# Substitutions in a minibinder against a YhcH/YjgK/YiaL family protein

The target was a YhcH/YjgK/YiaL family protein from Proteiniclasticum ruminis.

Target sequence: MIMDHVSRISSYCFENENMRIAQEFLMKHDYRTLPKEKMEIKGDEVFLVYHDITQNPLEESFYEAHRDYADIHFTLEGVNFIRSTLIDNIHITKAYVEEGDYLLGSYEGESYTDSYMGPGYFAIYMPEDAHLTNAHPIERANVKKYVIKVKVR

Starting binder sequence: REFADFSRVKTLEELRQLAAEEYIEILYSPDISSEEVHREQEELYELYMRYKEELEREQERERRQ

A model of the two together, with the target as the first chain:
């Protein structure tokens, strides 16, 4: 997983072509002007979604992971909190669902990262990166964010 | 949206799992707006909290007996 500010996205080198397309999109567009809706960047291979989320308690939240897509989360408003660990650590509680490209699971170990992302910060989660999203560690808050879904498999 | 029947779960763990599955289905629903996703997730959270409180009260009563 990677976390950085969108102003530094050009400093990364991606081998995957769809990841480079997502990188170029973030370089060429002011995220503050993006439509608050689903938008195709390259058909179903690279697309943008918009989320306006009220966060749930961290202890009641769950990990998700994707098989075919990477996620690029980037924050428009509020502070986006995401906990991440390797998919190999996950105890699966919902088997992979093809229609949404997701599985659900839990992890009670201590090998994880916590990211707090204010406006203009992004994080990248590859299929190896299980991520617990839409949660709050302290107090319930609202977050407005985008996710670029990037087909990597 | 028609949610699963939360009155049938007997433990907090089952309740959390059912709510997690409903949450992710809403999030990845085709052809609904982000505003509608947000509204449905708020309704789900209110429903979840109601049943959570009921189960917690039942567990507290059983522990005292």
């Amino acid at each position: 997983m990677i976390m950085d500010h969108v102003s530094r996205i050009s400093s990364y080198c991606f081998e995957n072509e769809n990841m480079r397309i997502a990188q170029e999109f973030l370089m060429k567009h002011d995220y503050r002007t993006l439509p608050k809706e689903k938008m195709e960047i390259k058909g179903d291979e690279v697309f943008l979604v918009y989320h306006d989320i009220t966060q749930n308690p961290l202890e009641e939240s769950f990990y998700e992971a994707h098989r075919d897509y990477a996620d690029i989360h980037f924050t428009l408003e509020g502070v986006n909190f995401i906990r991440s660990t390797l998919i190999d650590n996950i105890h699966i509680t919902k088997a992979y669902v093809e229609e949404g490209d997701y599985l659900l699971g839990s992890y009670e170990g201590e090998s994880y990262t916590d990211s707090y992302m204010g406006p203009g910060y992004f994080a990248i989660y590859m299929p190896e990166d299980a991520h617990l999203t839409n949660a709050h560690p302290i107090e319930r808050a609202n977050v407005k964010k985008y996710v670029i879904k990037v087909k990597v498999r | 949206r028609e949610f699963a029947d939360f009155s049938r779960v007997k433990t907090l763990e089952e309740l959390r799992q059912l709510a997690a599955e409903e949450y992710i289905e809403i999030l990845y629903s085709p052809d609904i707006s982000s505003e509608e996703v947000h509204r449905e997730q708020e309704e789900l959270y209110e429903l979840y909290m109601r049943y959570k409180e009921e189960l917690e009260r039942e567990q507290e009563r059983e522990r005292r007996q």

All structures and binding effects described here were computed, and none was measured.

## Glutamate 21 to glutamine

This substitution in the binder's first helix decreased predicted affinity. Glu21 had rested against the target's Lys94 and formed a salt bridge with it, whereas glutamine only grazed Lys94 and Leu104. Because the two side chains are similar in size, the missing charge was the likely cause. The starting design remained the parent.

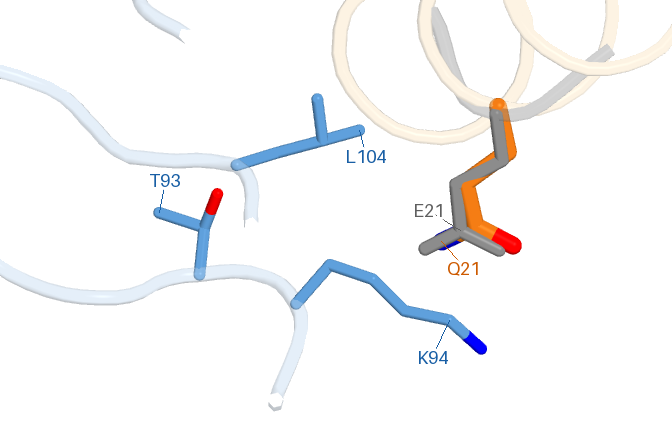
Glutamate 21 to glutamine near the target's Thr93, Lys94 and Leu104, with the old side chain in gray, the new in orange and target residues in blue. The close-ups each come from a single predicted structure, whose polar contacts are dashed; a bond that most other predictions lack is treated as absent in the text.

## Tyrosine 45 to phenylalanine

Computed binding went up with this second-helix substitution, and the mutant became the parent. Both rings lay against the target's Asn56, Pro57 and Arg140, suggesting that the site needed no hydroxyl. Elsewhere, binder Ser34 gained a hydrogen bond to the backbone of target Asp52, while binder Glu42 lost one to target Thr54.

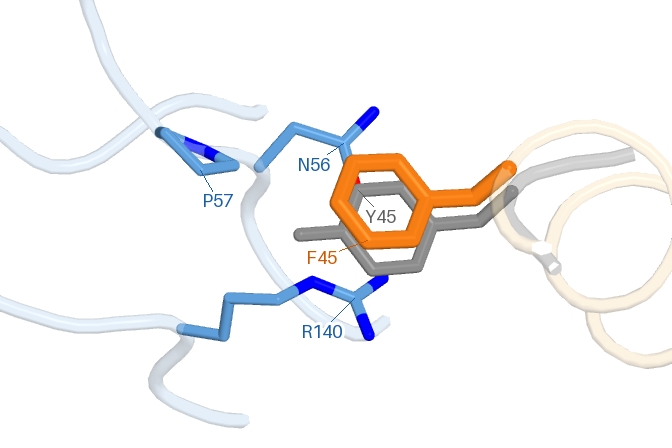
Tyrosine 45 to phenylalanine beside the target's Asn56, Pro57 and Arg140.

## Tyrosine 23 to glutamine, glutamate 25 to tryptophan, glutamate 42 to lysine and tyrosine 48 to serine

Predicted affinity fell sharply, and the mutant was discarded. It could not be placed reliably on the target. In the parent, Tyr23 had contacted the target's Phe62 and Asn134, Glu42 had paired with Arg140, and Tyr48 had hydrogen-bonded to Glu60; Glu25 was peripheral. Removing aromatic rings while putting a positive charge near arginine plausibly contributed.

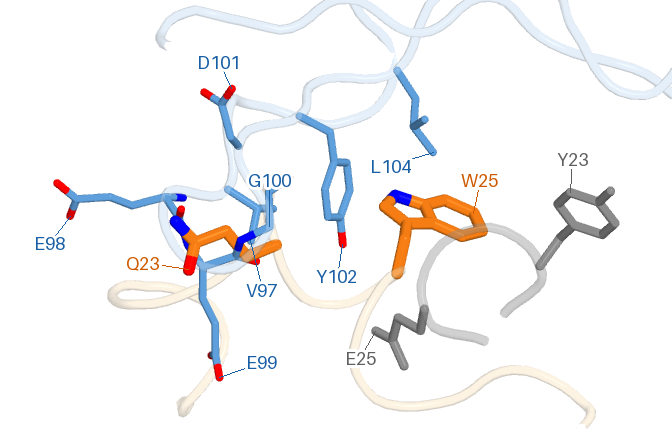
Glutamate 25 to tryptophan and tyrosine 23 to glutamine, overlaid on the parent's pose near the target's Gly100, Tyr102 and Leu104.

## Isoleucine 24 to glutamate, glutamate 25 to asparagine, histidine 38 to tyrosine and phenylalanine 45 to leucine

These substitutions were predicted to destabilize the complex severely, and the parent was kept. No dependable binding geometry emerged. Ile24 had sat against the target's Phe62, Tyr102 and Leu104, a hydrophobic patch where a carboxylate would probably be costly. Binder His38, which bonded to the target's Asp52 backbone, and the Phe45 ring were also replaced, so the blame could not be assigned.

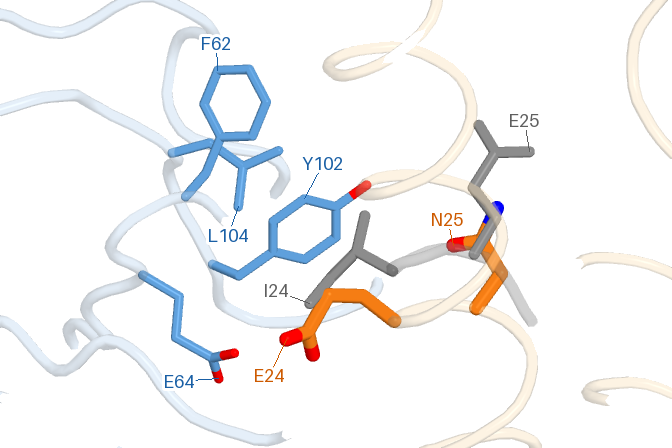
Isoleucine 24 to glutamate and glutamate 25 to asparagine near the target's Phe62, Tyr102 and Leu104.

## Arginine 16 to histidine, alanine 19 to tyrosine and serine 34 to alanine

Predicted affinity increased, and all three substitutions were carried forward. Arg16 had hydrogen-bonded to the target's backbone at Glu59; histidine bonded instead at Glu60 and Ser61. Tyr19 reached target Asn56, where alanine had made no lasting contact. Ala34 gave up serine's hydrogen bonds but stayed against target Tyr50. Binder Phe45 and Met49 also settled against Glu60, so a closer fit around this residue may have explained the joint gain.

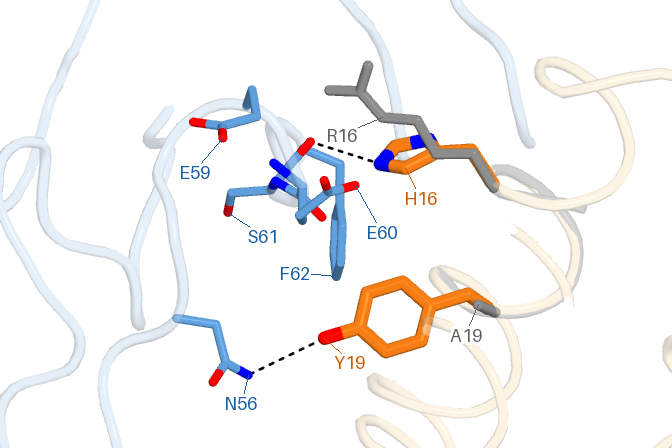
Arginine 16 to histidine and alanine 19 to tyrosine near the target's Asn56, Glu60 and Ser61.

## Histidine 16 to asparagine

Computed binding went down, leaving histidine in the parent. Asparagine held no persistent contact with the target, and binder Phe45 and Tyr48 also lost interactions with target Glu60. Although asparagine can form hydrogen bonds, it was probably too short to reach the backbone that histidine had engaged.

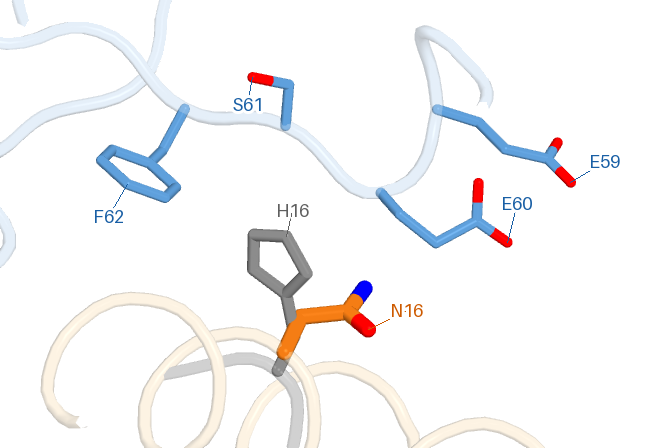
Histidine 16 to asparagine beside the target's Glu60, Ser61 and Phe62.

## Alanine 4 to glycine, isoleucine 24 to methionine and glutamate 46 to proline

Predicted affinity was essentially unchanged, and the mutant was not adopted. Methionine kept isoleucine's contacts with the target's Phe62, Tyr102 and Leu104 and extended to Glu64, suggesting that the patch accepted either hydrophobic shape. Binder positions 4 and 46 stayed clear of the target, although proline could strain the second helix.

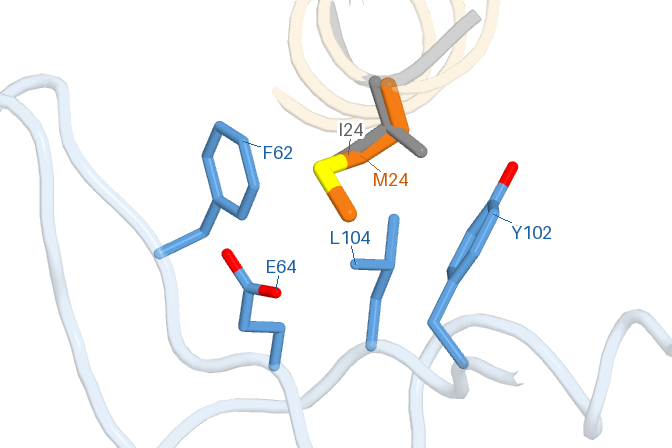
Isoleucine 24 to methionine among the target's Phe62, Glu64, Tyr102 and Leu104.

## Histidine 16 to leucine, glutamate 21 to aspartate and isoleucine 32 to leucine

This combination was predicted to destabilize the complex and was set aside. Leu16 still touched target Glu60, but its side chain could not hydrogen-bond to the backbone there, a plausible source of the loss. Asp21 kept the salt bridge to target Lys94 with less packing, and binder loop position 32 remained outside the interface.

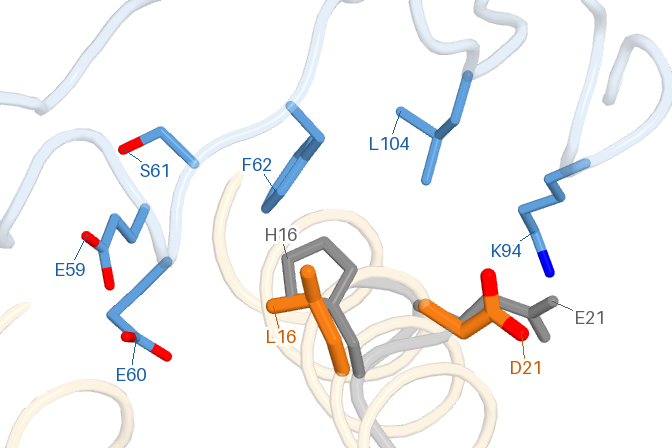
Histidine 16 to leucine and glutamate 21 to aspartate near the target's Glu60, Ser61 and Lys94.

## Alanine 20 to serine, isoleucine 24 to asparagine and glutamate 42 to phenylalanine

Computed binding dropped steeply, so the parent stood. The mutant's position on the target was uncertain. Ala20 and Ile24 had both covered target Phe62, and polar replacements probably suited that ring poorly. Phenylalanine also could not reproduce Glu42's polar bonds to target Thr54 and Arg140.

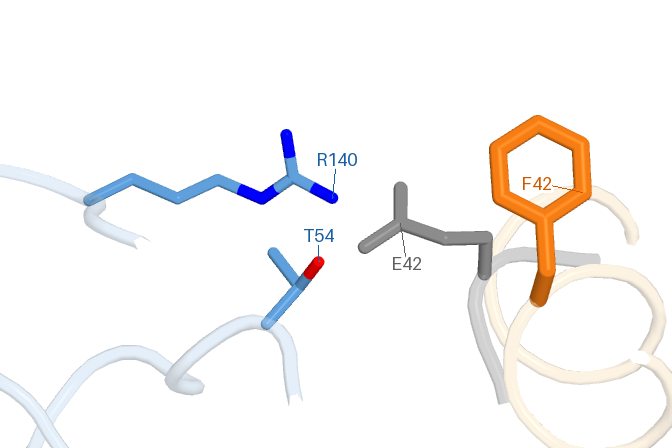
Glutamate 42 to phenylalanine beside the target's Thr54 and Arg140.

## Glutamate 21 to aspartate, isoleucine 24 to methionine, tyrosine 28 to leucine and glutamine 41 to leucine

Together these were predicted to stabilize the complex, and the mutant became the parent. Asp21 preserved both packing and the salt bridge with target Lys94, and Met24 covered the same patch as isoleucine. Leu28 stayed against target Tyr102 but lacked tyrosine's hydrogen bond to Glu64. Leu41, like glutamine, only brushed target Ile53. Binder His16 gained contact with target Phe62, but the contacts did not clearly explain the improvement.

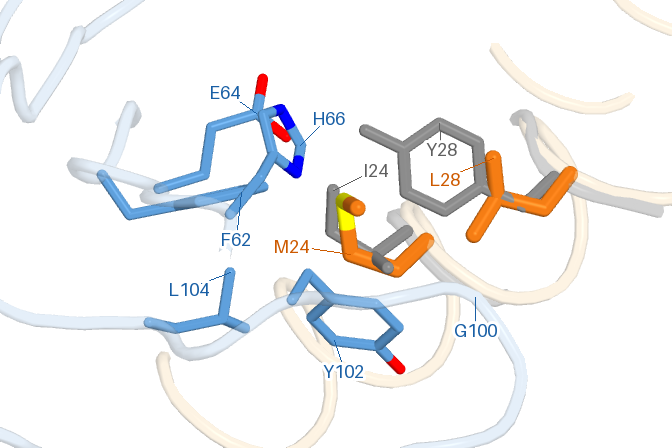
Isoleucine 24 to methionine and tyrosine 28 to leucine near the target's Phe62, Glu64, Tyr102 and Leu104.

## Glutamate 42 to aspartate

Shortening this second-helix acid left computed binding about level, and glutamate was retained. Aspartate kept the hydrogen bond to target Thr54 but lost the salt bridge to Arg140. Either that bridge mattered little, or new hydrogen bonds from binder His38 to target Asp52 and Thr54 compensated.

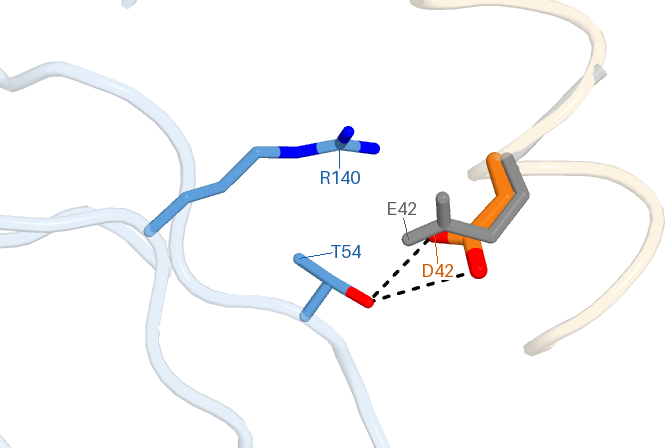
Glutamate 42 to aspartate beside the target's Thr54 and Arg140.

## Aspartate 21 to glycine, phenylalanine 45 to leucine and tyrosine 48 to arginine

Predicted affinity decreased, and none of these was kept. Glycine forfeited the salt bridge to target Lys94. Leucine only skimmed the target's Asn56 and Arg140, losing the ring's contacts with Pro57 and Glu60. Arg48 replaced tyrosine's hydrogen bond to Glu60 with a salt bridge, which apparently did not offset those losses.

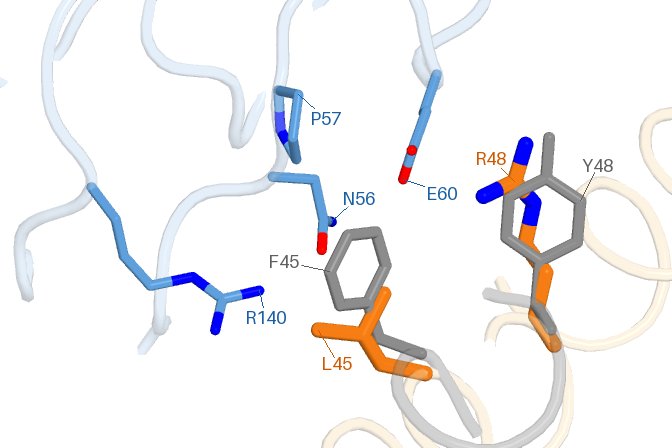
Phenylalanine 45 to leucine and tyrosine 48 to arginine near the target's Asn56, Pro57, Glu60 and Arg140.

## Leucine 27 to tryptophan, leucine 41 to isoleucine and lysine 52 to phenylalanine

A large fall in computed binding followed, and the parent was retained. No convincing complex was obtained. Leu27 had rested on target His51, where a rigid, bulky indole may not have fitted, and binder Lys52 had formed a salt bridge to target Glu60 that phenylalanine could not make. Leu41 had made only marginal contact.

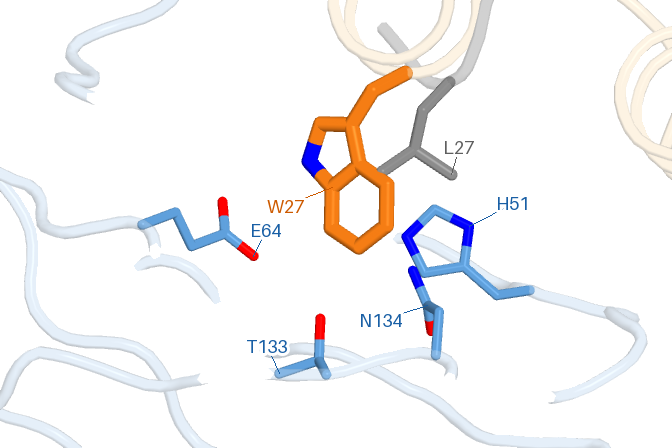
Leucine 27 to tryptophan, overlaid on the parent's pose near the target's His51, Glu64 and Asn134.

## Leucine 27 to arginine

This first-helix substitution made no appreciable difference to predicted affinity, so leucine stayed. Arginine still lay against target His51 and added a salt bridge to Glu64. The cost of stripping water from the charges may have cancelled the benefit of pairing them.

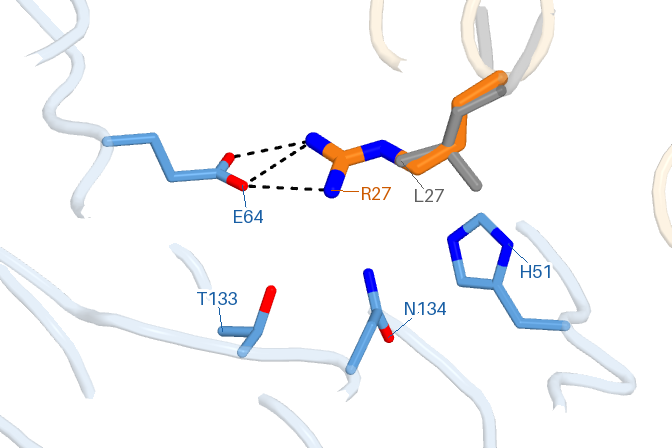
Leucine 27 to arginine beside the target's His51 and Glu64.

## Aspartate 21 to tryptophan, tyrosine 23 to leucine and glutamate 42 to leucine

The mutant was predicted to destabilize the complex greatly and was dropped. Its placement was too uncertain to read contacts from. The parent's residues had formed polar bonds with the target's Lys94, Asn134, Thr54 and Arg140, and exchanging them for hydrophobic side chains probably left those groups without partners.

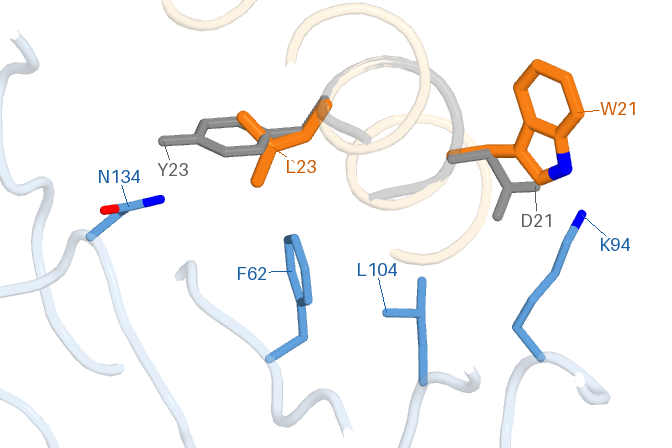
Aspartate 21 to tryptophan and tyrosine 23 to leucine, overlaid on the parent's pose near the target's Phe62, Lys94 and Asn134.

## Leucine 41 to tyrosine, phenylalanine 45 to glutamate and methionine 49 to arginine

Computed binding went down, and the parent was unchanged. Tyr41 made fuller contact with target Ile53, Glu45 and Arg49 both hydrogen-bonded to target Asn56, and Arg49 paired with target Glu60. However, Glu45 lay near the negative Glu60 and Arg49 near the target's positive Arg140. Repulsion and the loss of the ring probably outweighed the new contacts.

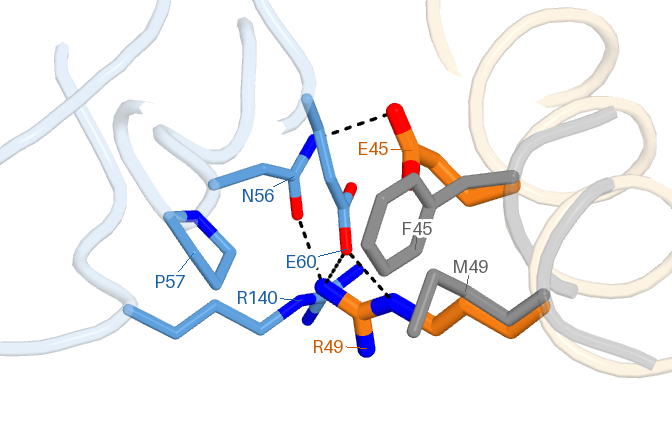
Phenylalanine 45 to glutamate and methionine 49 to arginine among the target's Asn56, Pro57, Glu60 and Arg140.

## The final design and the target's preferences

The best design carried His16, Tyr19, Asp21, Met24, Leu28, Ala34, Leu41 and Phe45. Its predicted affinity was far higher than that of the starting binder, and its interface was modelled with confidence.

Final binder sequence: REFADFSRVKTLEELHQLYADEYMEILLSPDISAEEVHRELEELFELYMRYKEELEREQERERRQ

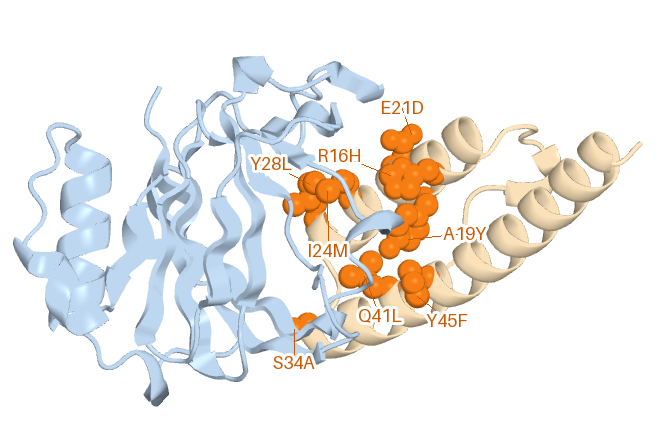
The final complex, with the target in pale blue, the binder in pale orange and side chains differing from the start as orange spheres.

On the binder's first helix, the predictions favored histidine at position 16 for the target backbone at Glu60 and Ser61, and an acid at 21 for target Lys94. Ala20, Tyr23, Leu28 and isoleucine or methionine at 24 covered the target's Phe62, Tyr102 and Leu104. Position 27 accepted leucine or arginine against target His51.

On the second helix, they favored phenylalanine at 45 against the target's Asn56, Pro57 and Arg140, and either acid at 42 for target Thr54. Binder His38 held the target's Asp52 backbone, while binder Tyr48, Met49 and Lys52 surrounded target Glu60, although none of these four was tested alone.

Single substitutions argued against losing the charge at 21 or shortening residue 16. Combined mutants, with less certainty, argued against polar residues at 24, loss of the ring at 23 or 45, non-acidic residues at 42, tryptophan at 27, and charges placed beside like charges between the target's Glu60 and Arg140.